Engineer: What surface does this nanobody cover on its target, a DUF2004 domain-containing protein from Bacillaceae?

Target: MESIQLFTKFMGLHADTAIDERKISFESTELYQDEIDEKLIPIMHLKQLPNPIQFDTLLYEDDKGNDWIAGIVVNPATNVREYIVLIHNGQPIVNEFLL

Starting nanobody: QVQLQESGGGLVQPGGSLRLSCAASGRSSVFSPMSWFRQAPGKEREFVATAGNDPDSSFYADSVQGRFTVSRDNAKNTVYLQMNSLKPEDTAVYYCAILRKRSEDDYDYYWGQGTQVTVSS

Folding the sequences together gives this model.
Amino acid sequence: MESIQLFTKFMGLHADTAIDERKISFESTELYQDEIDEKLIPIMHLKQLPNPIQFDTLLYEDDKGNDWIAGIVVNPATNVREYIVLIHNGQPIVNEFLL
Amino acid sequence: QVQLQESGGGLVQPGGSLRLSCAASGRSSVFSPMSWFRQAPGKEREFVATAGNDPDSSFYADSVQGRFTVSRDNAKNTVYLQMNSLKPEDTAVYYCAILRKRSEDDYDYYWGQGTQVTVSS
């Protein structure tokens, strides 16, 4: 499943408004685990993830002004999406391995 | 390779207010704490405040506690420093910084270029 589809799936489980996929911003980047705010991803999950992490970062601002942000961990060798953190208004509301 | 750009500095009278901004390049910066430091002439760079993802996770140096407030706007990839009740001692170049890596004894940051704040009669 592509990162945009994962983002809309997980937002859809929590959002109370329609999602306009055209408003989703997307960027792929690399982060070392030390760069990540420790309140966003539990240490026990980080220990199972690569270092550095290849992140697909997705952002959406809904019609009510709420921020939705996903970090999706992509395995660079296989292109498999392995993990998602979903952040709603600064709060991590999903922390899941995708397999 | 995040790039940081501060703005909003200037000349203000004691007791005045200023709002600094730090725009970050790259969406992945939203996963990292963003901090403010300052450096007065002839002094070492000192910590001012850190903006966490939620207001309760922000923290401040003792010298600015109660006067300065940090906030984030993730949609704009920007961090703010609201500075109230400014004193001449707050005169410095203000830098925003994002943690590149940390260890028990050493922190490494990406730094902005700085913005001058001058508090003077």

Analyst: It covers hydrophobic side chains, mostly on strands, bordered by an acidic helix and loop. Numbering each chain sequentially, binder Phe31 in CDR1 nestles among target residues including Leu31, Leu40, Phe55 and Ile87, while CDR2 meets target Asp37, Lys39 and Leu40. All structures and outcomes here are computed, not measured. Each trial builds on the reference, the best design so far.

Engineer: What does R27P/S57V/Y110D do?

Analyst: Predicted binding is much weaker, with no reliable placement. Binder Arg27 loses its hydrogen bonds to target Ser25 and Glu27, and proline has no donor to offer. That may matter, though the substitutions at binder Ser57, against target Lys39, and Tyr110, without a steady contact, could contribute.

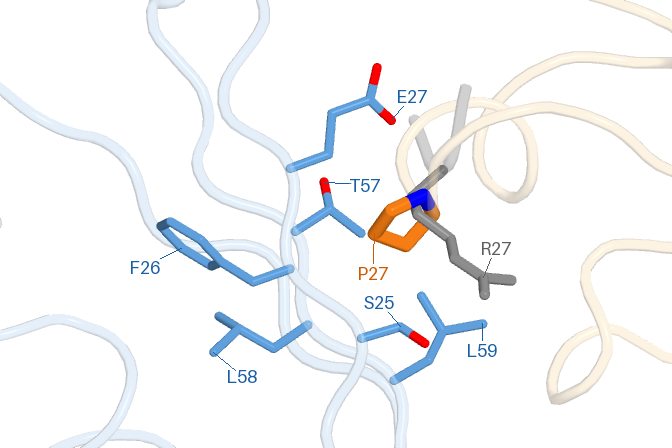
R27P near target Ser25, Glu27 and Thr57, with the old side chain gray, the new orange and target residues blue. Each close-up shows one of several predicted models, with close polar atoms joined by dashes; some don't hold up in repeat predictions, and the text doesn't count them.

Engineer: And G26S/V30L/S32D?

Analyst: Computed binding goes down sharply, leaving no trustworthy complex. In the reference, binder Gly26 grazes target Glu27, Val30 rests on target Ile69, and Ser32 hydrogen-bonds to target Glu35's backbone. Aspartate may suit that acidic neighborhood poorly.

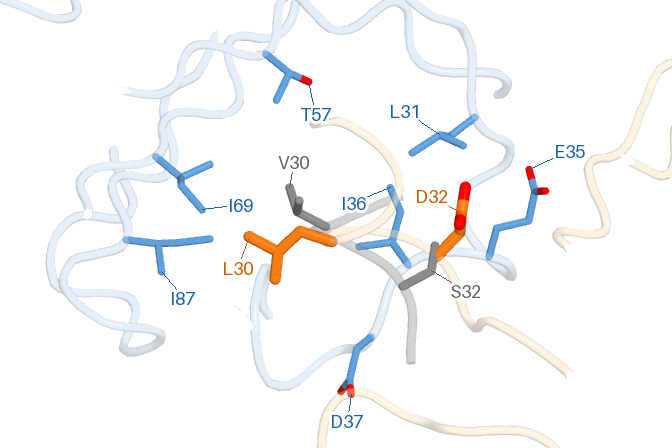
V30L/S32D near target Glu35, Asp37 and Ile69.

Engineer: What about P33Y alone?

Analyst: It scores below the reference. Either ring lies against target Asp37, while binder Phe31 trades target Ile69 for Val85. The bulkier tyrosine may nudge CDR1 out of position.

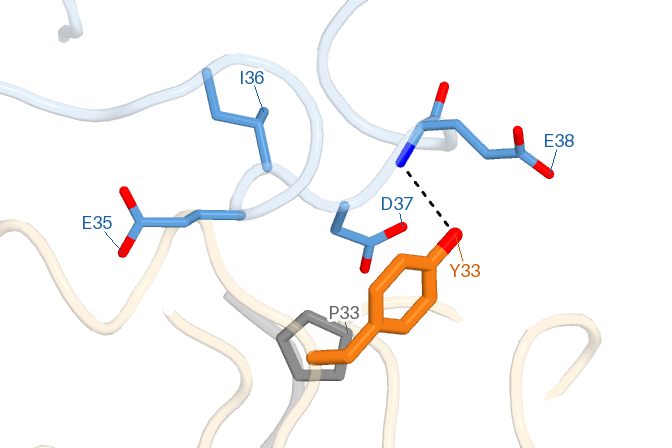
P33Y beside target Asp37.

Engineer: How does R27P/R100G/R102I fare?

Analyst: Predicted affinity falls steeply, and the binding mode is uncertain. Binder Arg100 only brushes target Glu35 and Arg102 has no steady partner, but removing them along with Arg27 plausibly reduces attraction to this acidic surface.

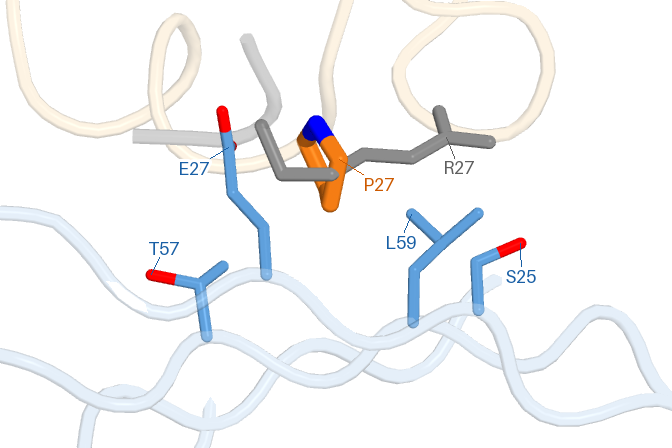
R27P near target Ser25 and Glu27.

Engineer: What happens with N53L/S57N/L99Y?

Analyst: Predicted affinity rises, making this the reference. Binder Leu53 gives up asparagine's hydrogen bond to target Asp37 but reaches beyond Leu40 to Ile69 and Ile87, a plausible hydrophobic gain. Binder Asn57 stays against target Lys39, Tyr99 settles on target Glu35, and Asn74 hydrogen-bonds to target Asp67. No single substitution can take the credit.

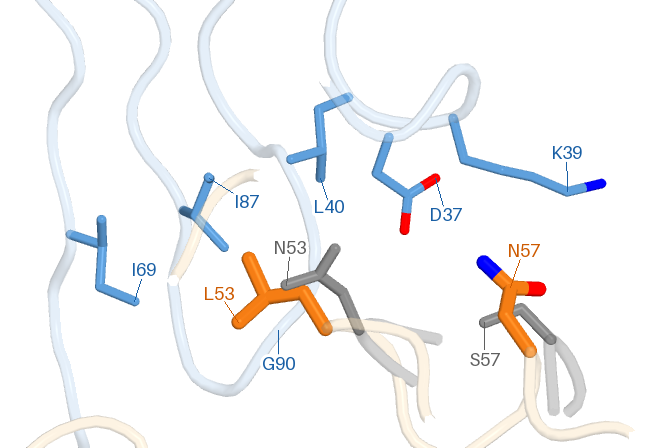
N53L/S57N near target Lys39, Leu40, Ile69 and Ile87.

Engineer: And D54A?

Analyst: Computed binding goes up, so alanine carries forward. Binder Asp54's hydrogen bond to target Gln91 disappears, as does Asn74's to target Asp67, and Ala54 merely grazes target Gly90. The contacts don't explain the gain, though shedding negative charge might help.

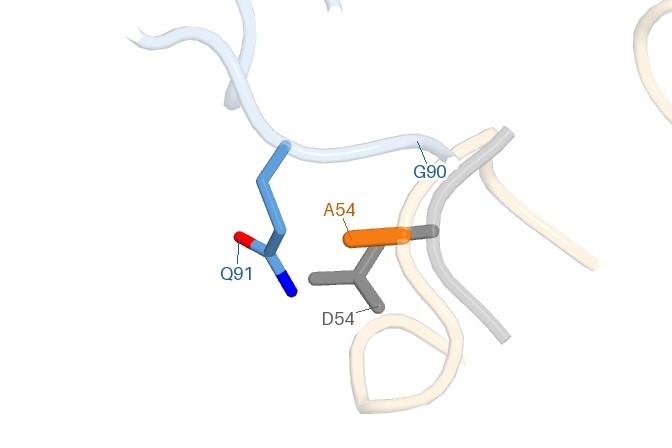
D54A beside target Gly90 and Gln91.

Engineer: What comes of F31R/L53P/R100Q?

Analyst: It is expected to be a much weaker binder, with no dependable pose. A charged side chain replaces binder Phe31 in the hydrophobic patch, which is probably costly. Binder Leu53's side chain and Arg100's salt bridge to target Glu35 are also removed.

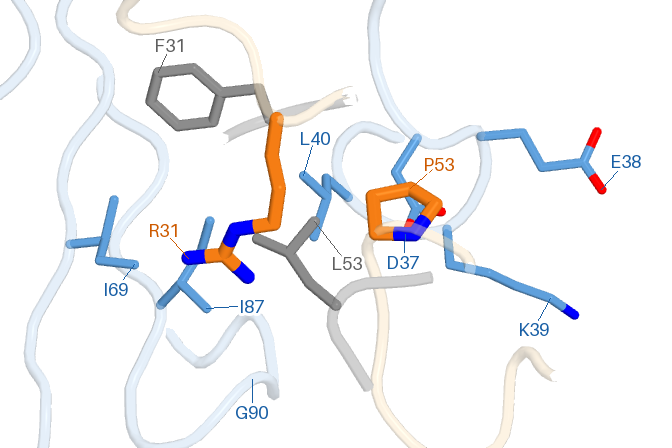
F31R/L53P laid onto the reference pose near target Leu40, Ile69 and Ile87.

Engineer: How about R27D/S28D/Y99F?

Analyst: It scores far below the reference and cannot be placed confidently. The aspartates replace binder residues touching target Glu27 and Thr29, suggesting charge repulsion. Binder Phe99 also lacks the hydroxyl for Tyr99's hydrogen bond to target Asp34.

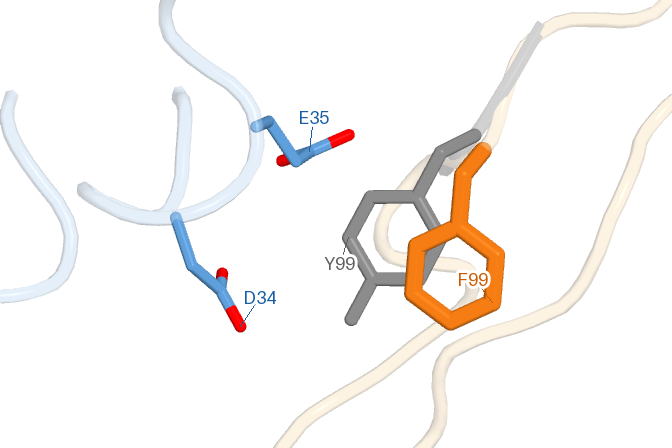
Y99F laid onto the reference pose beside target Asp34 and Glu35.

Engineer: What does S28G/P33S/R102S do?

Analyst: Predicted binding is stronger, and this becomes the reference. Binder Gly28 swaps serine's contact with target Thr29 for a backbone hydrogen bond to Glu27. Binder Arg27 gains a salt bridge to target Glu35 and a hydrogen bond to Glu30's backbone, perhaps because glycine lets the loop bend differently. Binder Ser33 and Ser102 make little or no contact, and Tyr99 eases off target Glu35.

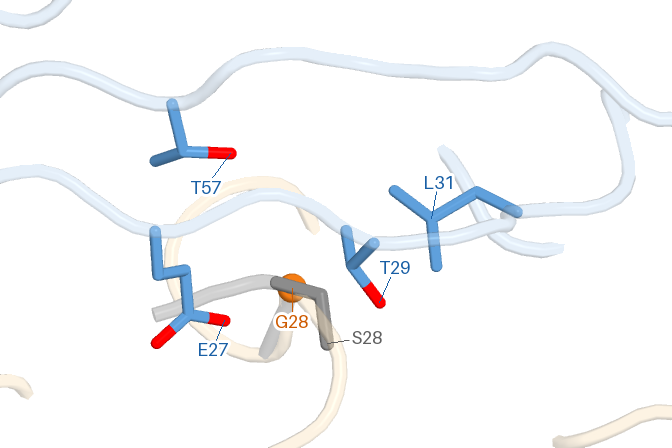
S28G near target Glu27 and Thr29.

Engineer: And G28S/L53R/A54D?

Analyst: Computed binding goes far down, without a reliable pose. Binder Ser28 and Asp54 return, while arginine replaces the leucine lying against target Leu40 and Ile87. Each could hurt.

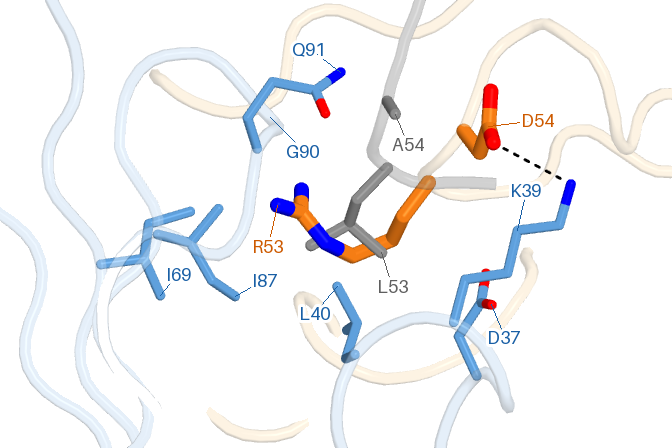
L53R/A54D near target Leu40, Ile87 and Gln91.

Engineer: What about G28S/L53Y/A54R?

Analyst: Predicted affinity falls sharply, again with uncertain placement. Tyrosine may crowd binder Leu53's site, and arginine may fit poorly by target Gly90 and Gln91, but the loss of binder Gly28 confounds both readings.

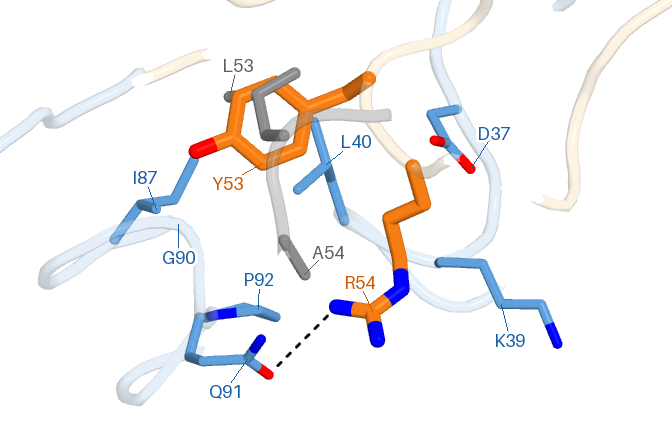
L53Y/A54R near target Leu40, Ile87 and Gly90.

Engineer: How does G26Q/G28R/S33D compare?

Analyst: It scores far below the reference. Binder Arg28 forms a salt bridge with target Glu35, but Arg27 loses its links to target Glu30 and Glu35. Binder Asp33 sits near target Asp37, probably repelling it, while Gln26, like glycine, hardly reaches target Glu27.

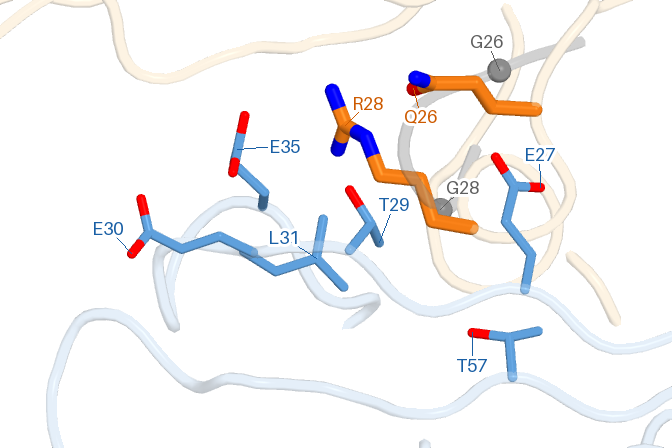
G26Q/G28R near target Glu27, Thr29 and Glu35.

Engineer: And G28S by itself?

Analyst: Predicted binding is much weaker. Binder Ser28 rests on target Thr29 instead of hydrogen-bonding to Glu27, Arg27 releases target Glu30 and Glu35, and Leu53 loses its packing against target Asp37. This isolates glycine's value, which probably lies in the loop shape it permits.

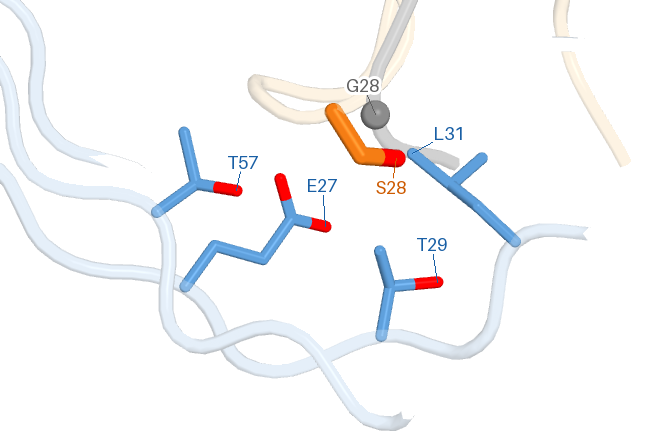
G28S beside target Glu27 and Thr29.

Engineer: What happens with G28S/A54T/P55E?

Analyst: Computed binding goes down steeply. Binder Ser28 keeps the bond to target Glu27 this time, yet Arg27 still loses target Glu30 and Glu35. Binder Thr54 and Glu55 offer little contact, although Asp56 gains a salt bridge to target Lys39. G28S alone could account for the drop.

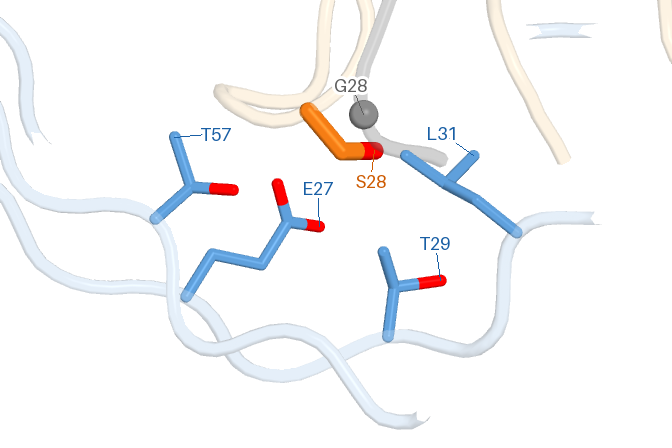
G28S near target Glu27, Thr29 and Leu31.

Engineer: What about P55I?

Analyst: Predicted affinity falls. Where proline only skims the surface, binder Ile55 presses against target Gly90 and Gln91 and adds a backbone hydrogen bond. However, binder Phe31 loses target Ala70 and Ile87, so gains at the edge may come at the center's expense.

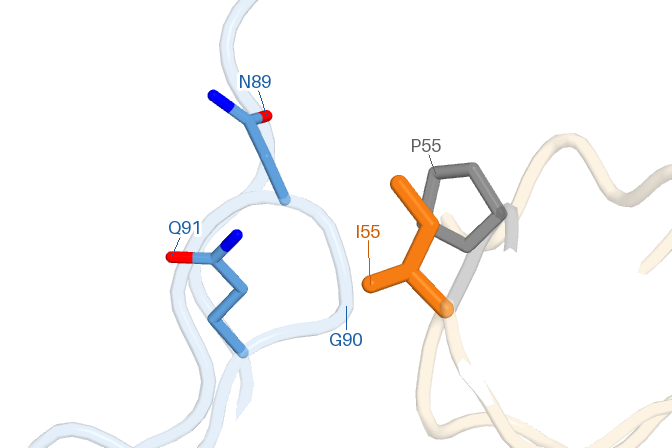
P55I beside target Asn89, Gly90 and Gln91.

Engineer: How does D56T/N57D/K101G fare?

Analyst: It is expected to be a far weaker binder. Binder Asp57 trades a hydrogen bond to target Asp37 for a salt bridge to Lys39, and binder Thr56 has no steady partner. Binder Gly101 loses lysine's contacts with target Tyr32 and Glu35, and Arg27's salt bridge goes too. Those losses may outweigh the new pairing.

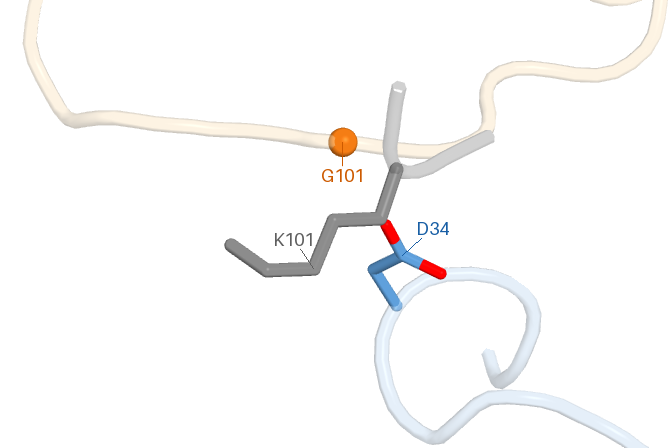
K101G near target Asp34, with the old binder laid onto the new pose.

Engineer: And G26L/F31P/G52S?

Analyst: Predicted binding is far weaker, with no convincing complex. Proline can neither fill binder Phe31's hydrophobic site nor donate a backbone hydrogen bond. That is the likely cause, though replacing the binder glycines near target Glu27 and Asp37 may also matter.

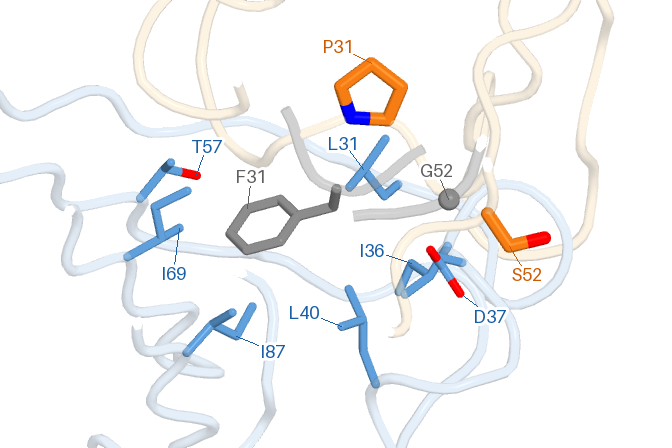
F31P/G52S laid onto the reference pose near target Leu31, Asp37 and Leu40.

Engineer: What does L53P/K101R/Y107R do?

Analyst: It scores far below the reference. Both new arginines form salt bridges with target Asp34, in place of binder Tyr107's simple packing there. But binder Pro53 lacks leucine's reach to target Ile87, and Arg27 loses target Glu30 and Glu35. The added charge pairs apparently cannot compensate.

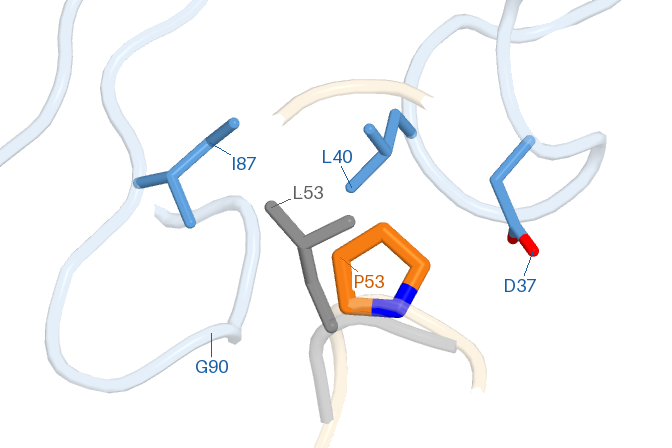
L53P near target Asp37, Leu40 and Ile87.

Engineer: How about G28N/N57L/Y99W?

Analyst: Predicted affinity falls a long way, and no pose is dependable. Binder Gly28's flexibility goes, leucine lacks Asn57's amide for bonding to target Asp37, and tryptophan adds bulk near target Asp34 and Glu35. Their effects cannot be separated.

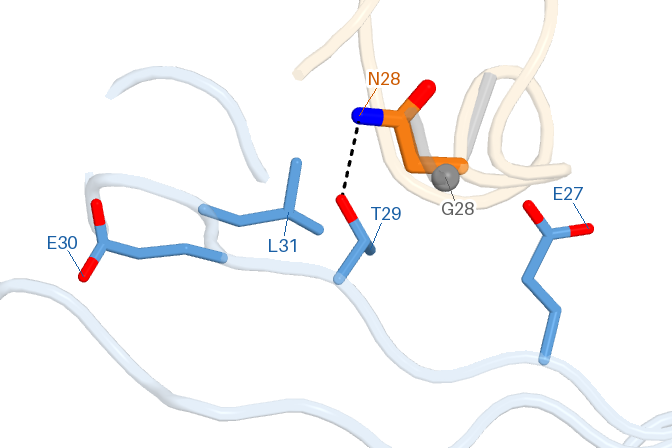
G28N near target Glu27, Thr29 and Glu30.

Engineer: Which design comes out best overall?

Analyst: The one carrying S28G/P33S/N53L/D54A/S57N/L99Y/R102S, whose predicted binding is much stronger than the starting nanobody's, with a confidently modelled interface.

Its sequence: QVQLQESGGGLVQPGGSLRLSCAASGRGSVFSSMSWFRQAPGKEREFVATAGLAPDNSFYADSVQGRFTVSRDNAKNTVYLQMNSLKPEDTAVYYCAIYRKSSEDDYDYYWGQGTQVTVSS

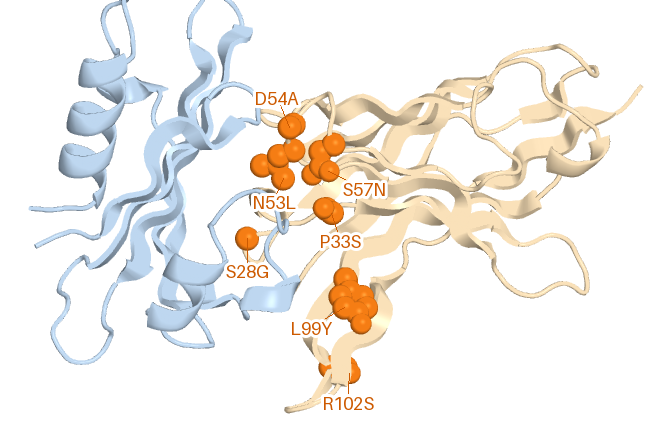
The final complex, with the target pale blue, the binder pale orange and side chains that differ from the start as orange spheres.

Engineer: So what does this target want from a binder?

Analyst: The predictions favor a hydrophobic center with a polar rim. Binder Phe31 supplies an aromatic ring for the patch around target Leu31, Leu40, Phe55 and Ile87, flanked by aliphatic Val30 and Leu53. Glycine at binder position 28 has direct support, apparently letting Arg27 reach target Glu30 and Glu35. Alanine is preferred to aspartate at binder position 54, and proline to isoleucine at 55. Around the rim, binder Ser32 and Lys101 hydrogen-bond with target Glu35, and binder Asn57 with target Asp37.

The predictions disfavor a side chain at binder position 28. On the less certain evidence of combined substitutions, they also disfavor proline at binder positions 27, 31 or 53, charge in the hydrophobic center, and aspartates in CDR1 facing the acidic rim. New salt bridges or edge contacts are not expected to pay off when the contacts of binder Arg27 or Phe31 are disturbed.